A minibinder against Klebsiella pneumoniae 2-dehydro-3-deoxygalactonokinase

Target sequence: MIGSDAGWQPVPYLACPLALEALNGQLYEVAEKVWIVPGLKVAQAADYDVMRGEETQLLGAWQLMPAECYVMPGTHCKWVQVQNGVVRQFATAMTGELHHLLLNHSLLGQQLPAQFPDEASFALGIEKGLNQPALLSGLFSARAARVLGSLAATSVSDYLSGLLIGAEVATFSERYRASRVVLVGEHSLNARYQQAMAARGLAVSCCSGEAAFSFGYSEDD

Starting binder, 64 residues: DEAYAMFVDYGNYDFLIYRSEDDGAPVTVVPRDKKRRVYKYIEISPDGMSLDEIVKKALEELKF

Predicted starting complex, target first:
């Protein structure tokens, strides 16, 4: 029987380094012809990270567009270093979640009017985040700029988005010494990351997250 | 508490399924026709559905 709740059970994570082509052989069978894809982990020298779900996109993206650095934008954005088809390391930026929390559950977002798209404010945020990626002080600039009248109250969301993405791009492109990146995700979110990456001087190619996920795991040719 | 990616082999079809950690969030289902080498990318509201019910609903999209 396909589809018992037993199919939705936790399974052990696979440690990096991990060959991407080995992932097919490490699926965890939970019932006849039903497998859970184990997630990936980093757990060395207090460097802790996990992914589950994104490894499937990563496998498909690698098959479609071989590269050495993949970025999967989202609520928890993954930066993945791949060498000769082996996942060496990865890290998570909580960029989407933090944007939501700051707008909805912090003073940065209190009593803001409806937010409207503002490309200029997004670009200013990117510049700030790229140049000063230390977010503990950088985040306050969203409030200070609004209070001082330099940032429209309707544009805080886009400024904050640019600030977070800019800081993320500066931090992880430096950490991974990345000069070329494949972005794997939804088109509009890829475009926002691509803008920050271009401003940082990275070479960027885009892969649809749908295509990447859909290309994973095959039984045979 | 966790997201899951799942692979299901179902005769002439297979399925890639993603279920997020949120109980009410849509489940992504990618039914793939092995013979025709085509796929669909579907979001299905789980509404208490079992995996078997999700697979059956996805097969209806392929006009199986």
């Amino acid at each position: 029987m396909i589809g018992s709740d037993a199919g939705w059970q936790p399974v052990p994570y696979l440690a990096c380094p991990l060959a991407l082509e080995a992932l097919n052989g490490q699926l965890y069978e939970v019932a006849e012809k039903v497998w859970i894809v184990p997630g990936l982990k980093v757990a060395q020298a207090a460097d802790y990270d996990v992914m589950r779900g994104e490894e499937t996109q990563l496998l498909g993206a690698w098959q479609l567009m071989p590269a050495e650095c993949y970025v999967m934008p989202g609520t928890h954005c993954k930066w993945v270093q791949v060498q000769n088809g082996v996942v060496r390391q990865f890290a998570t930026a909580m960029t989407g979640e933090l944007h939501h929390l700051l707008l909805n559950h912090s003073l940065l977002g209190q009593q803001l009017p409806a937010q409207f798209p503002d490309e200029a404010s997004f670009a200013l945020g990117i510049e700030k985040g790229l140049n000063q990626p230390a977010l503990l002080s950088g985040l306050f600039s969203a409030r200070a700029a609004r209070v001082l009248g330099s940032l429209a109250a309707t544009s805080v969301s886009d400024y904050l988005s640019g600030l977070l993405i800019g800081a993320e791009v500066a931090t992880f492109s430096e950490r991974y010494r990345a000069s070329r990146v494949v972005l794997v995700g939804e088109h509009s979110l890829n475009a926002r990351y691509q803008q920050a990456m271009a401003a940082r001087g990275l070479a960027v190619s885009c892969c649809s997250g749908e295509a990447a996920f859909s290309f994973g795991y095959s039984e045979d040719d | 508490d966790e997201a899951y990616a799942m692979f299901v082999d179902y005769g002439n079809y297979d399925f890639l399924i993603y279920r997020s950690e949120d109980d009410g969030a849509p489940v992504t289902v990618v039914p793939r026709d092995k013979k025709r080498r085509v796929y669909k990318y579907i979001e299905i509201s789980p509404d208490g559905m079992s995996l078997d019910e999700i697979v059956k609903k996805a097969l209806e999209e392929l006009k199986f």

The site on this kinase combined an exposed strand around Trp35, the N-terminal loop including Ile2 and Trp8, and a helix bearing Phe213 that led into a loop containing Glu219. The binder's first strand paired with the target's backbone at Lys33, Trp35 and Val37. Its other strands covered the target's Phe213, and its helix approached the N-terminal loop. All structures and binding outcomes here were computed, and none was measured. Each design was compared with the best so far, called the parent sequence, and replacements always refer to the binder.

The first design combined Val30Ile on the third strand with Tyr41Trp on the fourth, and ranked about level with the parent sequence. Ile30 lay against the target's Phe213 as valine had, while Trp41 kept the contact with target Glu210 and also reached Phe213. The extra bulk brought no net benefit and was not kept.

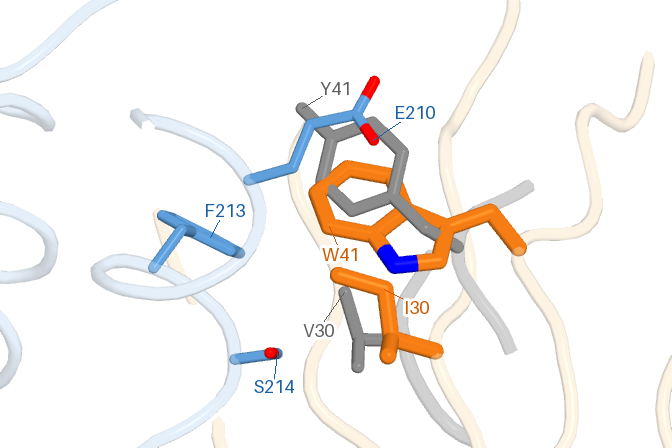
Tyr41Trp and Val30Ile beside target Glu210, Phe213 and Ser214, with old side chains in gray, new ones in orange and target residues in blue. These views use one predicted model apiece and draw its polar contacts as dashes; the text counts only contacts that most of the models share.

Ala3Ile with Leu51Ala gave a poorer predicted binder. On the first strand, Ile3 gained a backbone hydrogen bond to target Arg52. In the helix, however, Leu51 had rested against target Ile2 and Trp8, whereas alanine only grazed Gly3 and Val34. Losing that hydrophobic cover may have outweighed the new bond.

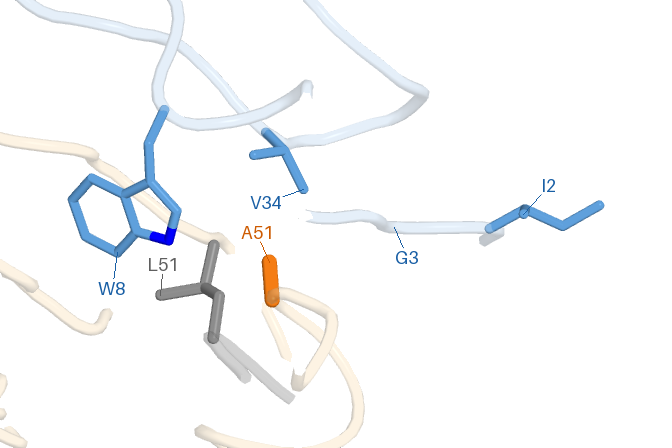
Leu51Ala near target Ile2, Gly3, Trp8 and Val34.

Lys35Leu, in a binder loop, ranked better and entered the parent sequence. Neither side chain made lasting contact with the target, so the contacts did not explain the gain.

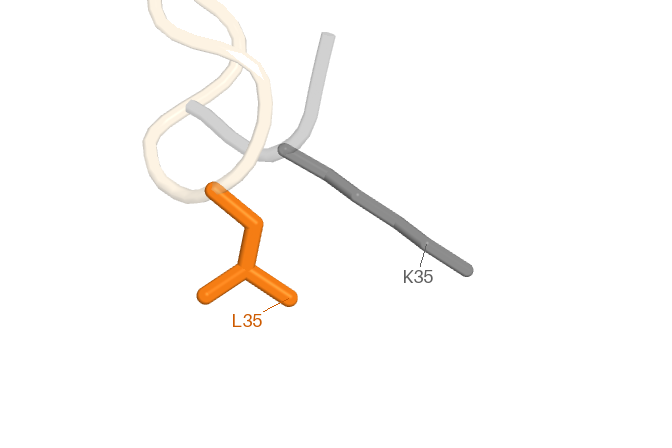
Lys35Leu, with no target residue near enough to draw.

Phe7Tyr, Asp9Lys and Asp47Asn together were computed to be favorable, and all were carried forward. On the first strand, Tyr7 kept the packing against target Leu27, Trp35 and Tyr217 and added a hydrogen bond to the backbone of Glu219. Asp9 had formed a salt bridge with target Lys33 but sat near the like charge of Glu219; lysine paired with Glu219 instead. Loop residue 47 stayed clear of the target. A better polar match around Glu219 is a plausible explanation, though no replacement was tested alone.

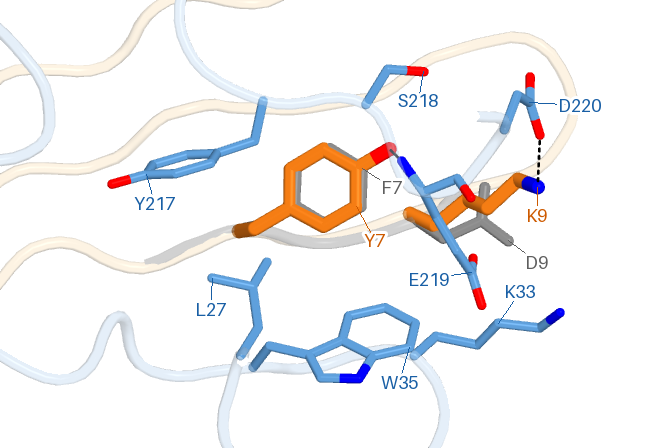
Phe7Tyr and Asp9Lys among target Leu27, Lys33, Trp35, Tyr217 and Glu219.

With Tyr4Phe and Tyr7Phe, the design ranked far worse, and no reliable pose emerged. Tyr4 had lain against target Trp8 and Arg52, and Tyr7 had bonded to the Glu219 backbone. Both lost their hydroxyls. Since earlier designs had docked with Phe7, suspicion falls on position 4 or on the combination.

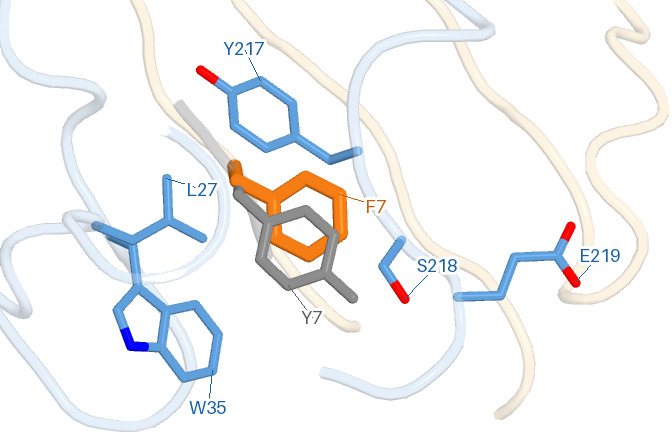
Tyr7Phe with target Leu27, Trp35, Tyr217 and Glu219.

Leu51Tyr alone was computed to be unfavorable. Leucine had touched target Val34 in this parent sequence, and tyrosine reached Trp8 as well. But the binder shifted and its Tyr39 left target Ser214, suggesting that the ring fitted only by moving the rest of the interface.

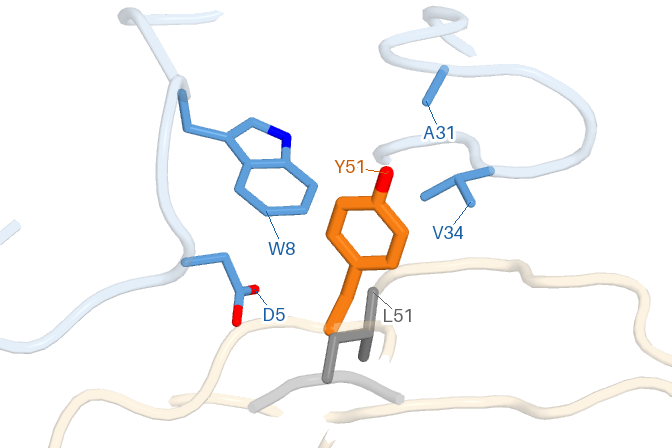
Leu51Tyr near target Asp5, Trp8, Ala31 and Val34.

Pro26Phe made a much poorer predicted binder. This loop position had no consistent target contact with either residue, yet the pose moved and the binder's Leu16 and Val30 lost target Ser214. Proline restricts the backbone, so it may have held the loop leading into the third strand in shape.

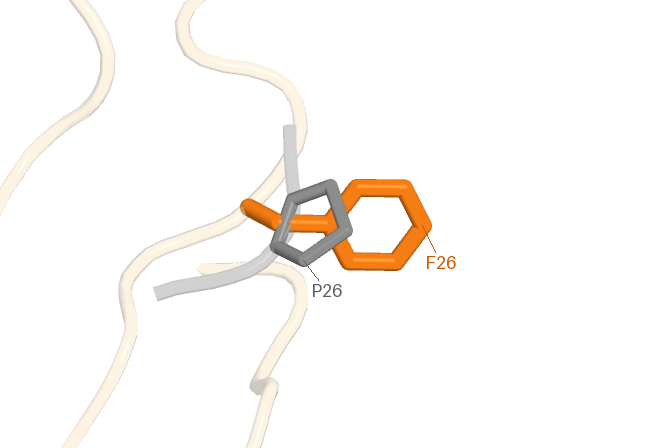
Pro26Phe, with no target residue within drawing range.

Asp14Asn paired with Leu51Phe ranked far below the parent sequence. On the second strand, Asp14 had only brushed target Tyr217 and Ser218, while asparagine hydrogen-bonded to Glu219. Phe51 traded target Val34 for Ile2. The pose shifted, breaking the salt bridge from binder Glu2 to target Arg52. The ring at 51 may again have been responsible, but its effect was not isolated.

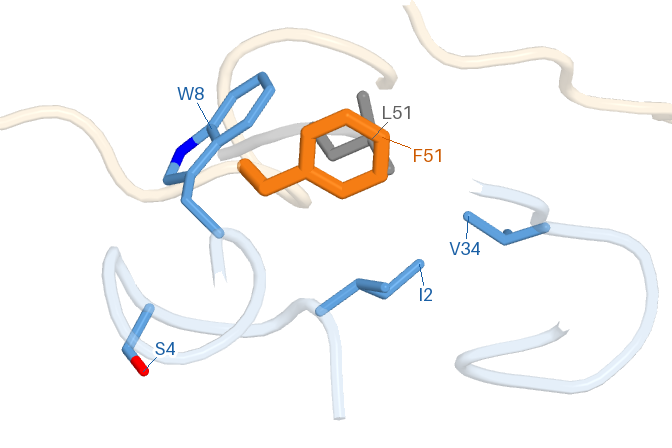
Leu51Phe near target Ile2, Ser4, Trp8 and Val34.

Met6Leu was computed to be strongly unfavorable, leaving no dependable pose. Methionine had made only glancing contact with the target strand from Val34 to Val37, which hardly explained so large a loss. It sat in the middle of the pairing strand, where a flexible, unbranched chain may fit more easily than leucine.

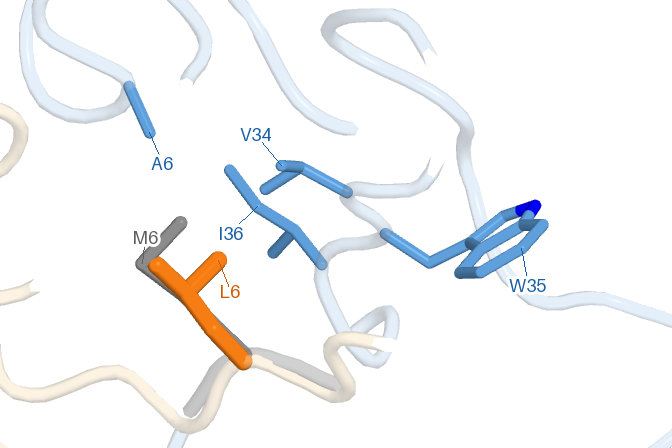
Met6Leu beside target Ala6, Val34, Trp35 and Ile36.

The design carrying Glu2Ser, Ile17Phe and Thr28Trp ranked much worse. Near the binder's N-terminus, Glu2 had touched target Trp8, hydrogen-bonded to Tyr13 and paired with Arg52; short, neutral serine only skimmed Arg52. In the shifted pose, Phe17 on the second strand, formerly an isoleucine just reaching target Phe213, met Ile2. Residue 28 on the third exchanged target Phe213 for Glu210. Either the lost charge or the added bulk could have been at fault.

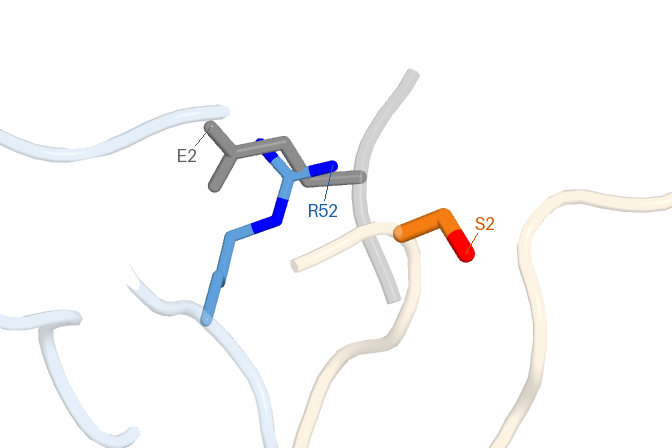
Glu2Ser near target Arg52, with the old binder laid onto the new pose.

Val30Leu with Tyr41Phe produced a far poorer predicted binder. Residue 30 still met target Phe213 and Ser214, and residue 41 still met Glu210 and Phe213, so the contacts offered no explanation. Valine's preference for strands or the tyrosine hydroxyl may have mattered, and the earlier, neutral Ile30 and Trp41 pair had retained both beta branching and a hydrogen-bond donor.

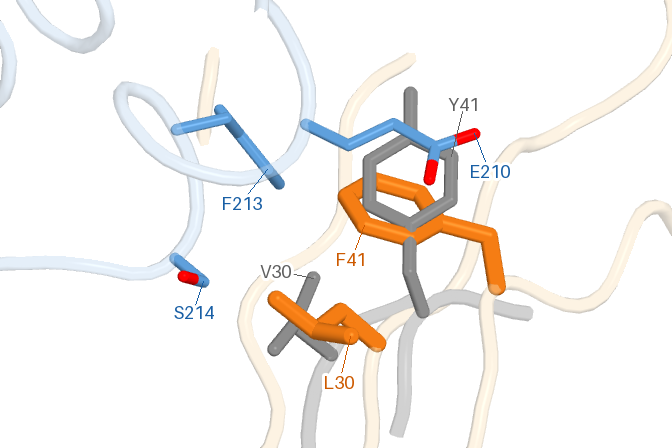
Tyr41Phe and Val30Leu against target Glu210, Phe213 and Ser214.

Combining Pro26Phe, Val30Arg and Leu51Tyr ranked far worse, and the complex could not be modelled with confidence. The replacements at 26 and 51 had each been unfavorable alone, so little could be learned about putting a charge where valine had covered target Phe213 and Ser214.

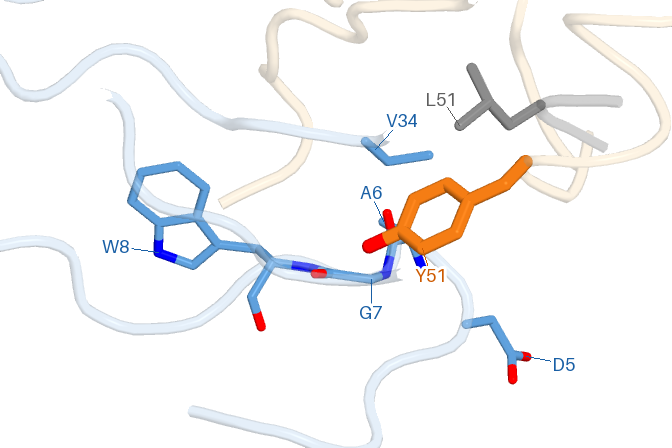
Leu51Tyr near target Asp5, Trp8 and Val34, with the variant laid onto the earlier design's pose.

Ala5Thr with Tyr18Leu yielded a better predicted binder, which became the parent sequence. Thr5 kept alanine's backbone pairing with target Val37, added packing against Thr56 and Phe213, and hydrogen-bonded to Thr56. Threonine suits a strand and offers both a methyl and a hydroxyl to such a mixed surface. On the second strand, Leu18 retained target Phe213 but gave up tyrosine's contact with Gly53. Binder Glu21 also gained a salt bridge to target Arg52. The two replacements share the credit.

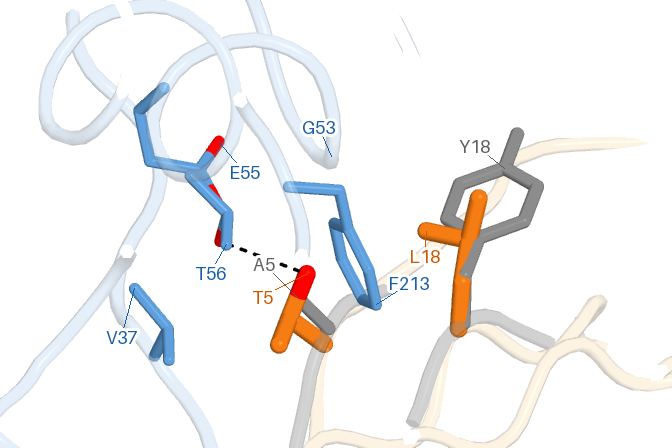
Ala5Thr and Tyr18Leu among target Val37, Gly53, Thr56 and Phe213.

Val30Arg, Ser50Thr and Leu51Tyr were together computed to be highly unfavorable. Arg30 kept target Phe213, lost Ser214 and formed a salt bridge with Glu210, but the pose shifted. Loop residue 50 lost its faint contact with target Asp5, and Tyr51 held none of leucine's contacts with Ile2, Ala6 and Val34. The new salt bridge evidently could not compensate.

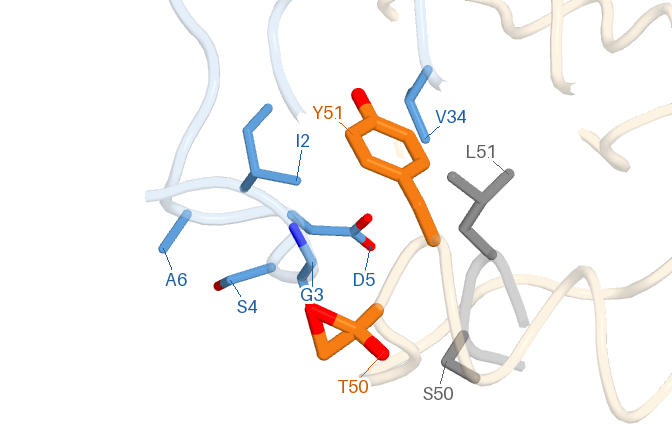
Leu51Tyr and Ser50Thr beside target Ile2, Asp5, Ala6 and Val34.

Leu51Tyr by itself, now in the newer parent sequence, ranked far worse. Of leucine's three partners on the target, tyrosine kept only Val34, and binder Tyr4 lost its hydrogen bond to the backbone of target Trp8. The space beside the target's N-terminal loop appeared to suit a medium-sized aliphatic chain better than a ring.

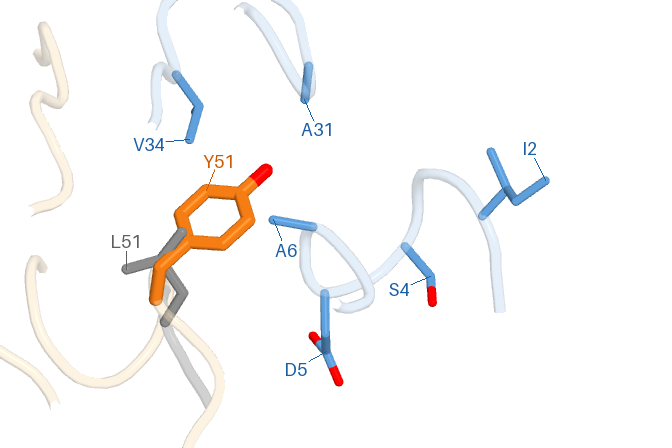
Leu51Tyr near target Ile2, Ala6, Ala31 and Val34.

Pro26Phe, Val30Arg and Gly48Asp gave a much poorer predicted binder. Phe26 now reached target Glu210 and Phe213, but Arg30 abandoned valine's place on Phe213 and Ser214 and only grazed Ser218. Loop residue 48 remained off the interface. Because Pro26Phe had been costly alone, the other replacements could not be judged separately.

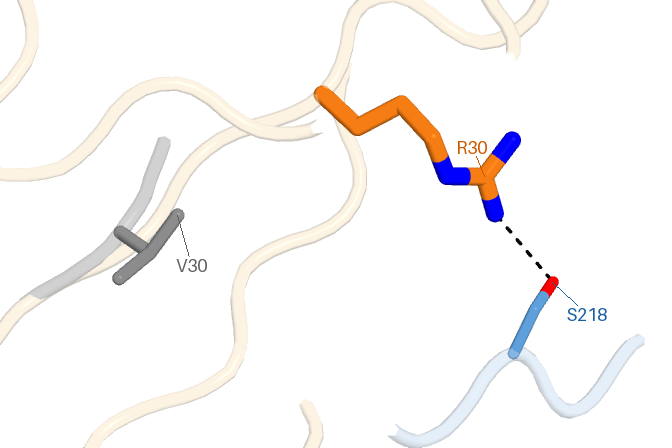
Val30Arg near target Ser218, with the old binder laid onto the new pose.

Lys9Ser with Leu18Glu left the ranking essentially unchanged and was not adopted. Ser9 preserved the backbone bond to target Lys33 and the contact with Trp35, and replaced the Glu219 salt bridge with a hydrogen bond. Binder Lys34 picked up a salt bridge to that glutamate, perhaps compensating. Glu18 still lay against target Phe213, presumably through its methylene groups.

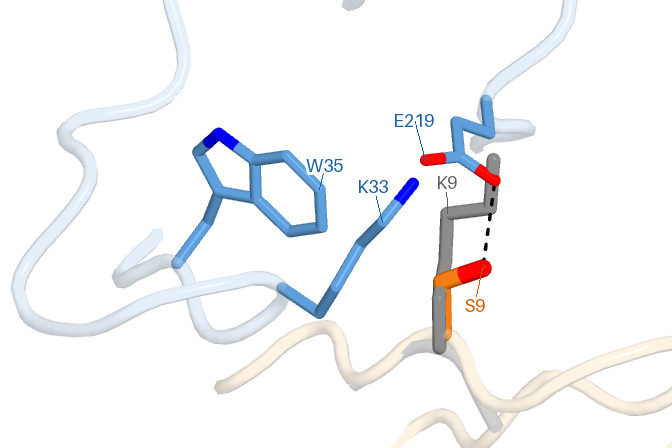
Lys9Ser with target Lys33, Trp35 and Glu219.

The best design overall carried Ala5Thr, Phe7Tyr, Asp9Lys, Tyr18Leu, Lys35Leu and Asp47Asn. It ranked far better than the start, with a confidently predicted interface.

Its sequence: DEAYTMYVKYGNYDFLILRSEDDGAPVTVVPRDKLRRVYKYIEISPNGMSLDEIVKKALEELKF

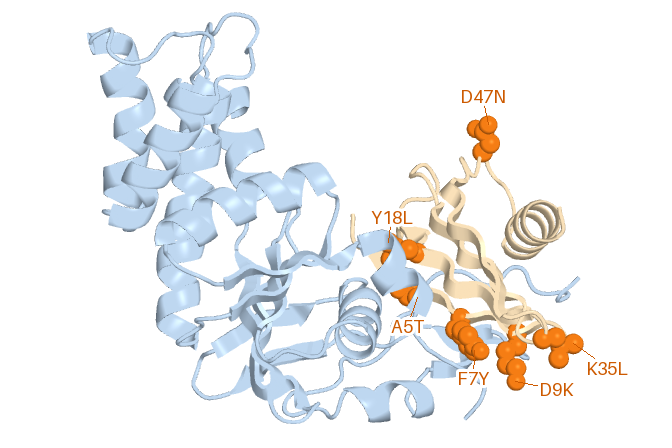
The whole final complex, with the target in pale blue, the binder in pale orange and side chains that differ from the start as orange spheres.

The predictions favor a binder strand that pairs through positions 5, 7 and 9 with target Val37, Trp35 and Lys33. Along it, they favor tyrosine at 4, threonine at 5 facing target Thr56, methionine at 6, an aromatic at 7 against target Trp35 and Tyr217, and lysine or perhaps serine at 9 facing Glu219. In the best model, binder Glu2 and Glu21 paired with target Arg52, and binder Arg32 bonded to the backbone of target Ser214, Gly216 and Tyr217. The target's Phe213 was covered by binder positions 16, 18, 28, 30 and 41, with a beta-branched residue at 30 and tyrosine or tryptophan at 41 appearing suitable, and 18 seeming more tolerant. Leucine was preferred at 51, against target Ile2, Ala6 and Val34, and away from the interface the predictions favor Pro26 and Leu35. The clearest things to avoid are leucine at 6, phenylalanine at 26 and tyrosine at 51. Alanine or phenylalanine at 51 and arginine at 30 also appeared only in poorer predicted binders, though always alongside other replacements.